# Substitutions in a nanobody designed against a Rhodospirillales glutaredoxin

Target, glutaredoxin from Rhodospirillales: MKVEIYTKETCMFCHKAKAWFAEHNIPYEEKDVGTTAAFSAMQERVPGAKTVPQILIDGHVIGGWDNLSAYAEPILKKLRTAYPA

Starting nanobody, numbered sequentially along the chain: DVQLVESGGGLVQAGGSLGLSCAASGTDVRYLIAGWYRQAPGKQREMVATSLNDFVERYADSAKGRFTISRDNAKNTVYLQMNSLKPEDTAVYYCNYRSKYGYYPGESYWGQGTQVTVSS

Predicted structure:
């Protein structure tokens, strides 16, 4: 189960998302979108995205911090099948 | 143009079951949050169940264990299976599709609503 997070350097909600995964001991791959090319690459995977963070789990688009936090319980339940507490 | 076709409402006895469906056209539901909401007379509209994608769903406490949201992306449709219905489930049920990018006001599409009436 692969967690990917698209981020920018100065992004408070990116910090919140990374902290949530770190707090739960879930590994993630961080993908910086600090260039126009990198941001466009994110948009190919997440059509319509205009902001960071953008979170994907096994290629399923979660979206940003608001969705991660709103769906935290079911998301963590899924992640625990691969990453026991 | 985005259009939603809701179906499945009606009258049912307490303890019974109903299945609701909401087919969309003019948009691709794979990229949207799908949801079912309800509004009883004199009450505010409330979330019943939402589906972020094929992977993750969320339920109101009143719906957990009784209701199941599901998707068929090939049919561009979301469903709500309602079991063990109670009179307090009586409401107009609305389907909703909305943007996953909740930092901005996003696109949001509402069905016309379908009445569900649960008799005791």
């Amino acid at each position: 189960m692969k967690v990917e997070i698209y981020t920018k350097e100065t992004c408070m909600f990116c910090h919140k998302a990374k902290a949530w995964f770190a707090e739960h001991n879930i590994p993630y791959e961080e993908k910086d979108v600090g260039t126009t090319a990198a941001f466009s690459a994110m948009q190919e995977r997440v059509p319509g995205a205009k902001t960071v963070p953008q979170i994907l789990i096994d290629g399923h688009v979660i979206g940003g911090w608001d969705n991660l936090s709103a769906y935290a319980e079911p998301i963590l339940k899924k992640l625990r099948t691969a990453y026991p507490a | 143009d985005v259009q939603l076709v809701e179906s499945g409402g009606g009258l049912v006895q307490a303890g019974g079951s109903l299945g609701l469906s909401c087919a969309a056209s003019g948009t691709d539901v794979r990229y949207l949050i799908a949801g079912w909401y309800r509004q009883a007379p004199g009450k505010q509209r409330e979330m019943v169940a939402t589906s972020l994608n094929d992977f993750v769903e969320r339920y109101a406490d009143s719906a957990k264990g009784r209701f199941t949201i599901s998707r068929d992306n090939a049919k561009n449709t979301v469903y709500l299976q309602m079991n063990s219905l109670k009179p307090e489930d009586t409401a107009v049920y609305y389907c909703n599709y909305r943007s996953k990018y909740g930092y901005y006001p996003g696109e949001s599409y509402w069905g016309q609503g379908t009445q569900v009436t649960v008799s005791s």

All structures were predictions, and the binding outcomes were computed from them rather than measured.

## Candidate 1: T50K and L52I

Together, T50K and L52I in CDR2 were predicted to diminish binding sharply relative to the starting design. T50 had hydrogen-bonded to target Y71, while L52 lay against target I62, N67 and Y71. The candidate could not be placed reliably and was discarded. A long, charged lysine or a β-branched isoleucine may have fitted this largely nonpolar patch poorly.

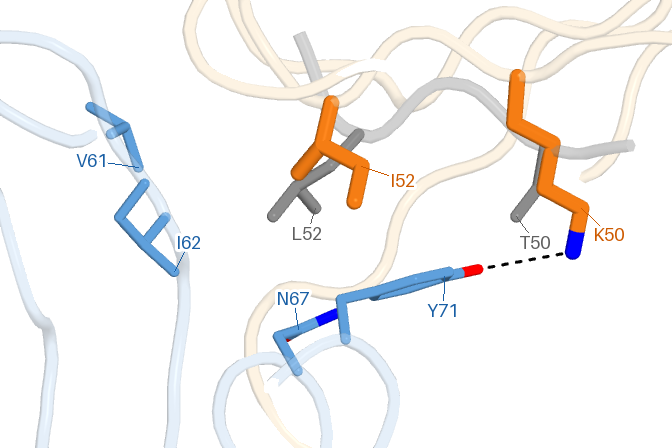
T50K and L52I near target V61, I62, N67 and Y71, with old side chains gray, new ones orange and target residues blue. Throughout, dashed lines are the polar contacts of just the one model drawn; only those that persist from model to model count as bonds in the text.

## Candidate 2: I33L and F55L

With I33L in CDR1 and F55L in CDR2, predicted binding was reduced. L33 packed against target Y71, which I33 had only grazed. L55 kept F55's contacts with target I57, H60 and K78, but lost M1 and the backbone hydrogen bond to K78. Leucine may have covered this site less well than an aromatic ring, although I33L could also have contributed. Neither was kept.

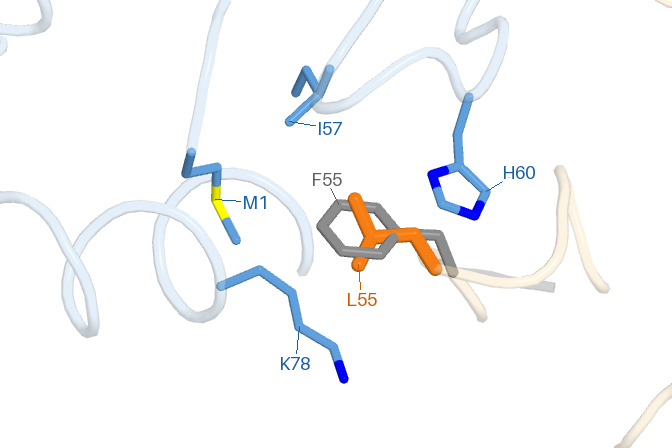
F55L with target M1, I57, H60 and K78.

## Candidate 3: F55D and V56W

The CDR2 pair F55D and V56W scored far below the working design and was dropped. F55 had rested on target M1, I57, H60 and K78, and V56 on the helical residues Y71, P74 and I75. No dependable pose emerged. Aspartate would put a charge where a ring had packed, and tryptophan might crowd the helix, but the two effects were not separated.

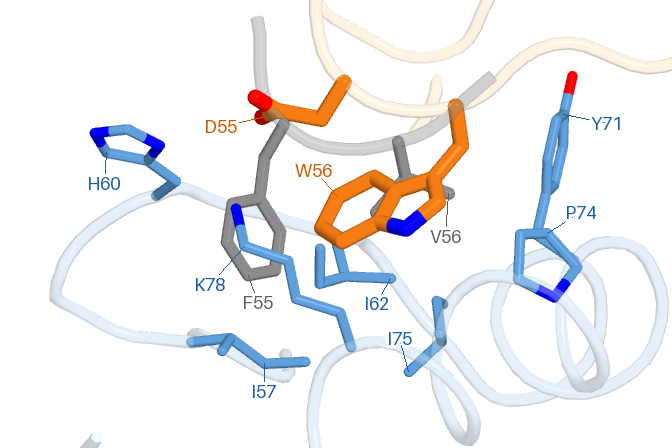
F55D and V56W with target I57, H60, I62, Y71, P74, I75 and K78.

## Candidate 4: R58K

R58K in CDR2 was predicted to boost binding, and the candidate became the working design. Like arginine, lysine hydrogen-bonded to the backbone of target A70 and packed against Y71. Both residues offer a hydrocarbon stem and a positively charged tip, so the unchanged contacts did not explain the gain.

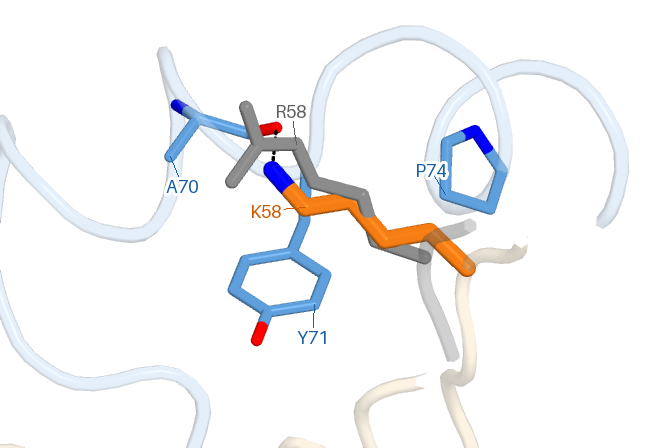
R58K with target A70, Y71 and P74.

## Candidate 5: N53S and Y101P

Combining N53S in CDR2 with Y101P in CDR3 gave a candidate expected to be a weaker binder, and it was set aside. S53 preserved the hydrogen bond to the backbone of target V61. Whereas Y101 had packed on target V46 and G48, P101 met D66. The pose shifted, and binder K100 lost its backbone hydrogen bond to target N67. Proline's rigid backbone may have distorted CDR3.

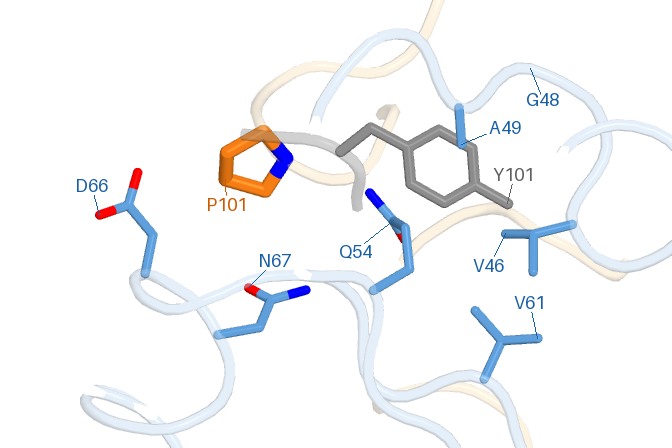
Y101P with target V46, G48, A49, Q54, V61, D66 and N67.

## Candidate 6: F55A and Y103L

F55A in CDR2 and Y103L in CDR3 were jointly predicted to be very harmful and were not retained. The model gave no trustworthy complex. In the working design, Y103 only brushed target T51 and D66, whereas F55 packed extensively between M1, I57, H60 and K78. Removal of the F55 ring was therefore the likelier cause.

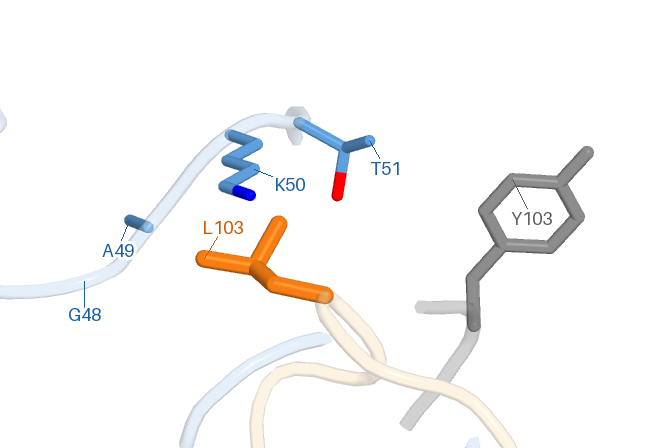
Y103L, overlaid on the earlier pose, with target G48, A49, K50 and T51.

## Candidate 7: D54S

After D54S in CDR2, predicted binding was essentially unchanged, and the working design stood. The aspartate had made only glancing contact with target H60, and serine had no consistent partner. The negative charge apparently contributed little here.

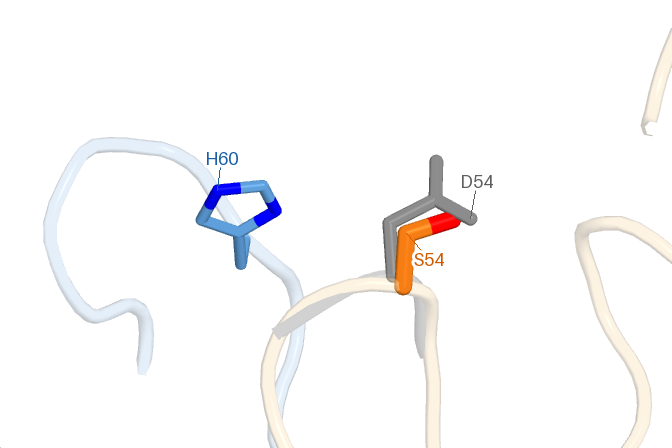
D54S with target H60.

## Candidate 8: N53F and K100M

N53F in CDR2 with K100M in CDR3 scored below the working design and was rejected. Both exchanged hydrogen bonds for packing. F53 lay on target V61 and I62 without the bond to the V61 backbone, and M100 lay on target N67 without the backbone bond K100 had made to it. The pose moved, taking binder Y101 away from target V46 and G48. The added nonpolar contact seemingly failed to compensate.

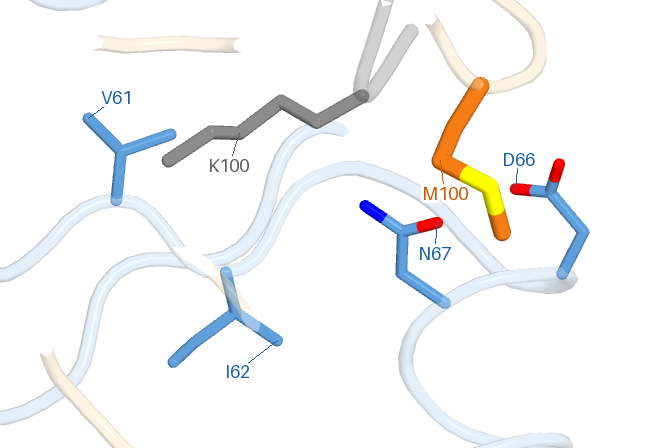
K100M with target V61, I62, D66 and N67.

## Candidate 9: K100I

K100I in CDR3 was predicted to be harmless but no improvement, so lysine stayed. Isoleucine retained the backbone hydrogen bond to target N67 and added packing on the strand residues V61 and I62. This suggested that position 100 did not need a charge, and that extra hydrophobic contact there offered little.

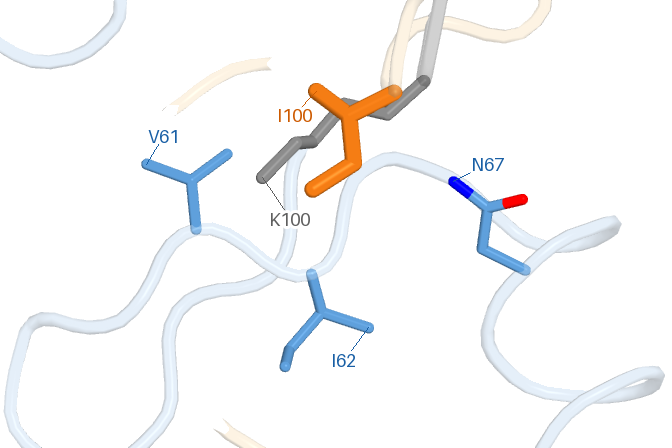
K100I with target V61, I62 and N67.

## Candidate 10: Y31R and L52R

When Y31R in CDR1 was paired with L52R in CDR2, predicted binding was greatly reduced, and both were abandoned. Y31 had packed on target P47, and L52 on I62, N67 and Y71. The candidate found no convincing pose. Burying arginine in the leucine's site would plausibly be costly, though losing the Y31 ring may also have mattered.

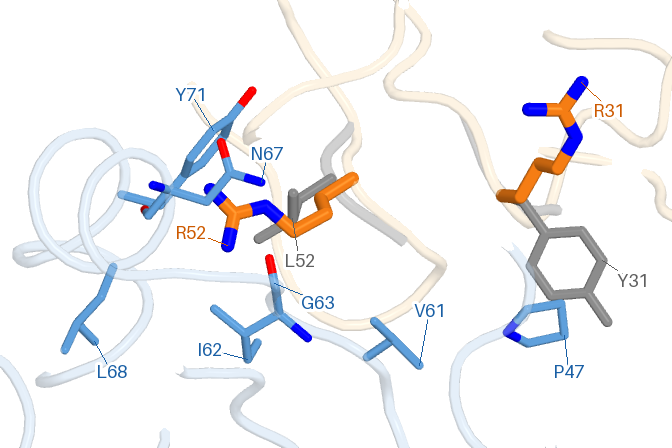
Y31R and L52R, overlaid on the earlier pose, with target P47, V61, I62, G63, N67, L68 and Y71.

## Candidate 11: V56S and G102D

V56S in CDR2 and G102D in CDR3 left predicted binding about the same and were not adopted. S56 kept target Y71 but gave up P74 and I75, while D102 barely reached target D66 and N67. Binder N53 and F55 lost their hydrogen bonds, but K100 gained one to the target V61 backbone, and Y31 and F55 gained packing. These changes may have offset one another.

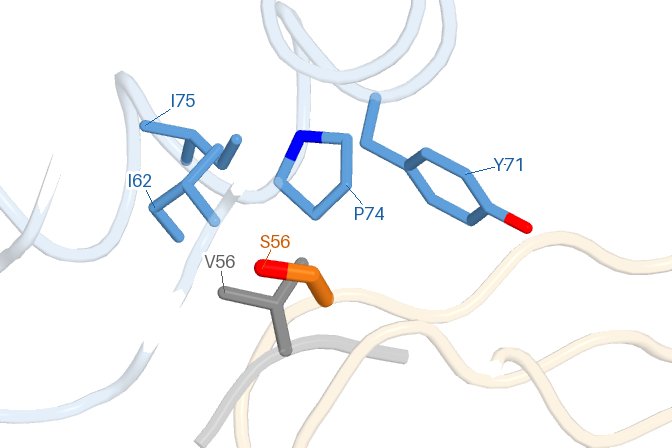
V56S with target I62, Y71, P74 and I75.

## Candidate 12: F55Y and Y104D

The candidate carrying F55Y in CDR2 and Y104D in CDR3 scored level with the working design, which was retained. Y55 lost target M1 but preserved packing on I57, H60 and K78 and the backbone hydrogen bond to K78. Position 104 had no stable contact before or after. The result was consistent with either aromatic ring serving at position 55.

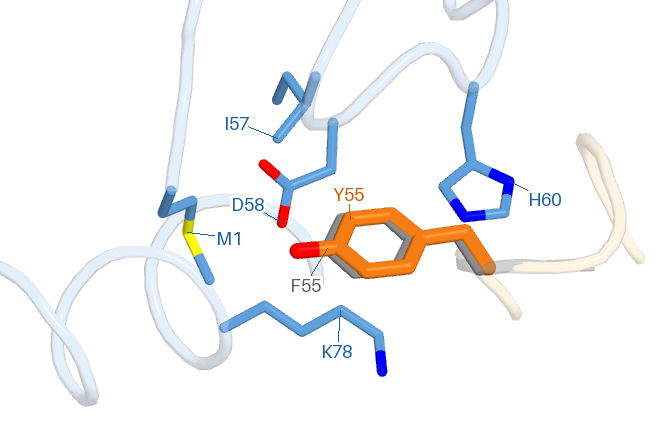
F55Y with target M1, I57, D58, H60 and K78.

## Candidate 13: L52V and Y103H

L52V in CDR2 plus Y103H in CDR3 was expected to make a much weaker binder, and neither was carried forward. The shorter valine still met target I62 and Y71 but no longer reached N67, and binder V56 lost target P74. H103 lacked even the marginal contacts of Y103. Leucine's length and shape probably mattered, although L52V was not tested alone.

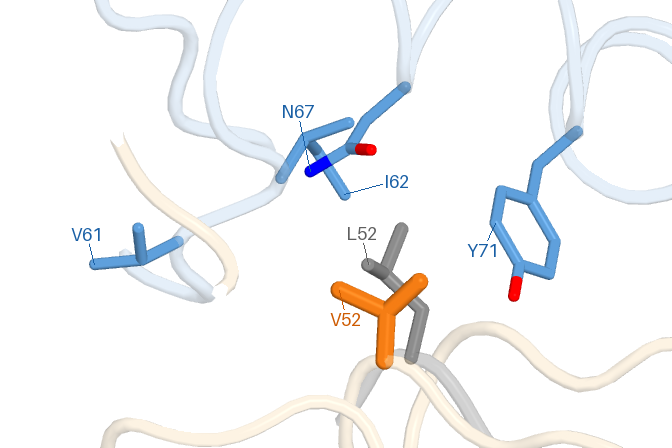
L52V with target V61, I62, N67 and Y71.

## Candidate 14: Y101F and Y104P

With Y101F and Y104P in CDR3, predicted binding was improved, and both entered the working design. F101 kept the tyrosine's packing on target V46 and G48 and extended it to A49 and Q54. P104, like Y104, made no lasting contact. Dropping the hydroxyl may have let the ring settle more closely, but proline could also have helped by stiffening the loop.

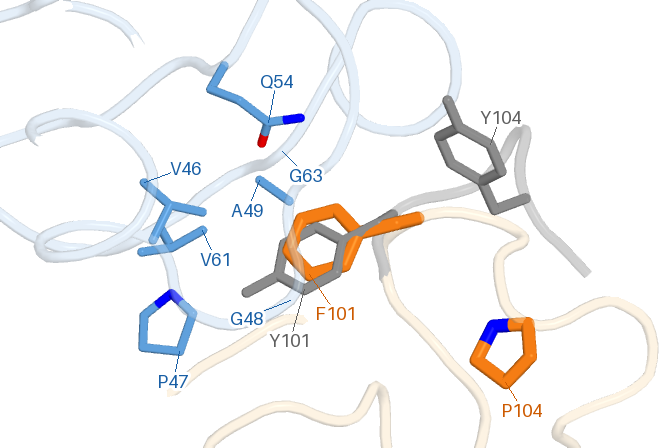
Y101F and Y104P with target V46, P47, G48, A49, Q54, V61 and G63.

## Candidate 15: D54S and F101P

D54S in CDR2 and F101P in CDR3 were together predicted to diminish binding severely and were discarded. S54 lost the faint contact with target H60. P101 touched target D66 in place of V46, G48, A49 and Q54, and binder K100 lost its backbone bond to target N67. Binder Y103 moved from target K50 to G48 and Q54. Since D54S alone had been neutral, proline was the likelier cause.

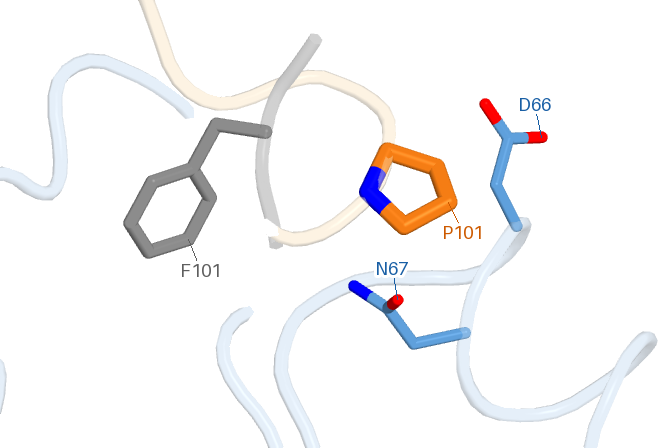
F101P near target D66 and N67, with the earlier binder overlaid on the new pose.

## Candidate 16: F101P

On its own, F101P in CDR3 was predicted to be harmful, so phenylalanine remained. Proline again traded the ring's packing for target D66, and the bond from binder K100 to target N67 again disappeared. Proline restricts the backbone and has no amide hydrogen to donate, either of which could have disturbed the loop. The contacts did not explain why the loss was larger with D54S.

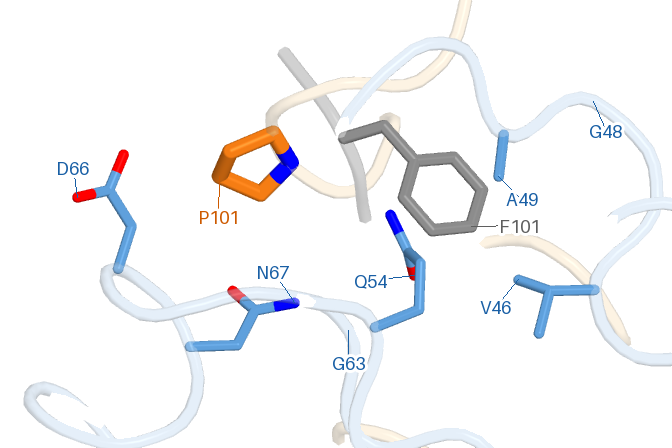
F101P with target V46, G48, A49, Q54, G63, D66 and N67.

## Candidate 17: F101S and P104Y

F101S and P104Y in CDR3 scored above the working design and were both carried forward. S101 gave up the ring's packing but hydrogen-bonded through its backbone to target Q54 and N67. Unlike P104, Y104 engaged the target, forming a backbone-to-backbone bond with G48 and packing on K50. Binder K100 exchanged its bond to target N67 for packing on V61, I62 and N67. Removing the ring was thus not inherently costly, which pointed to backbone constraints as the trouble with P101.

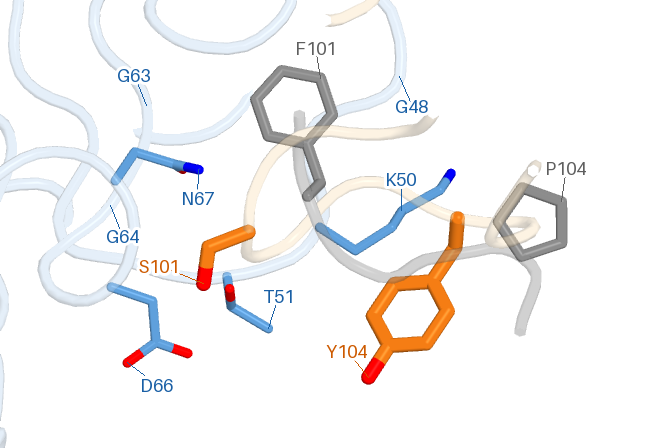
F101S and P104Y with target G48, K50, T51, G63, G64, D66 and N67.

## Candidate 18: Y103S and Y104S

The CDR3 substitutions Y103S and Y104S were predicted to be helpful and were kept. Y103 had packed on target G48, whereas S103 only skimmed G48 and A49. S104 maintained both the backbone bond with G48 and the packing on K50, and binder K100 gained a hydrogen bond to the target V61 backbone. Smaller side chains may have eased the fit of CDR3 against the target loop.

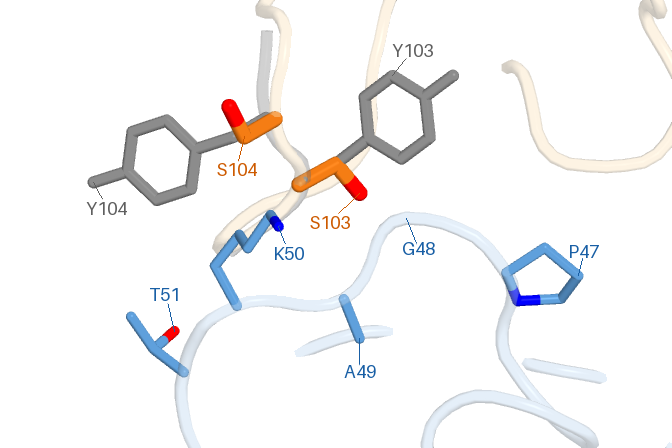
Y103S and Y104S with target P47, G48, A49, K50 and T51.

## Final design

Candidate 18 was the best overall. It differed from the start by R58K, Y101S, Y103S and Y104S, had a confidently modelled interface, and was expected to be a far stronger binder.

Final sequence: DVQLVESGGGLVQAGGSLGLSCAASGTDVRYLIAGWYRQAPGKQREMVATSLNDFVEKYADSAKGRFTISRDNAKNTVYLQMNSLKPEDTAVYYCNYRSKSGSSPGESYWGQGTQVTVSS

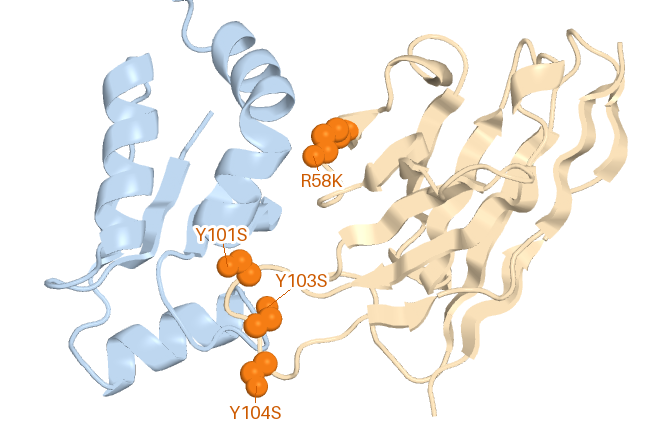
The final complex, with the target pale blue, the binder pale orange and side chains differing from the start as orange spheres.

## What the predictions favored

The predictions favored a largely hydrophobic CDR2 face, with leucine at 52 against target I62 and Y71 and an aromatic ring at 55 against I57, H60 and K78. Around these, binder T50 hydrogen-bonded to target Y71, N53 to the V61 backbone and K58, preferred over arginine, to the A70 backbone. V56 covered the target helix, though serine was tolerated in one pairing, and Y31 rested on target P47.

In CDR3, the predictions favored small residues and backbone hydrogen bonds: binder S101 with target Q54 and N67, G102 with K50, and S104 with G48. Position 100 accepted lysine or isoleucine.

The clearest substitution to avoid was proline at 101. Replacing L52 or removing the ring at 55 also accompanied weaker predicted binding every time, although always alongside a second substitution.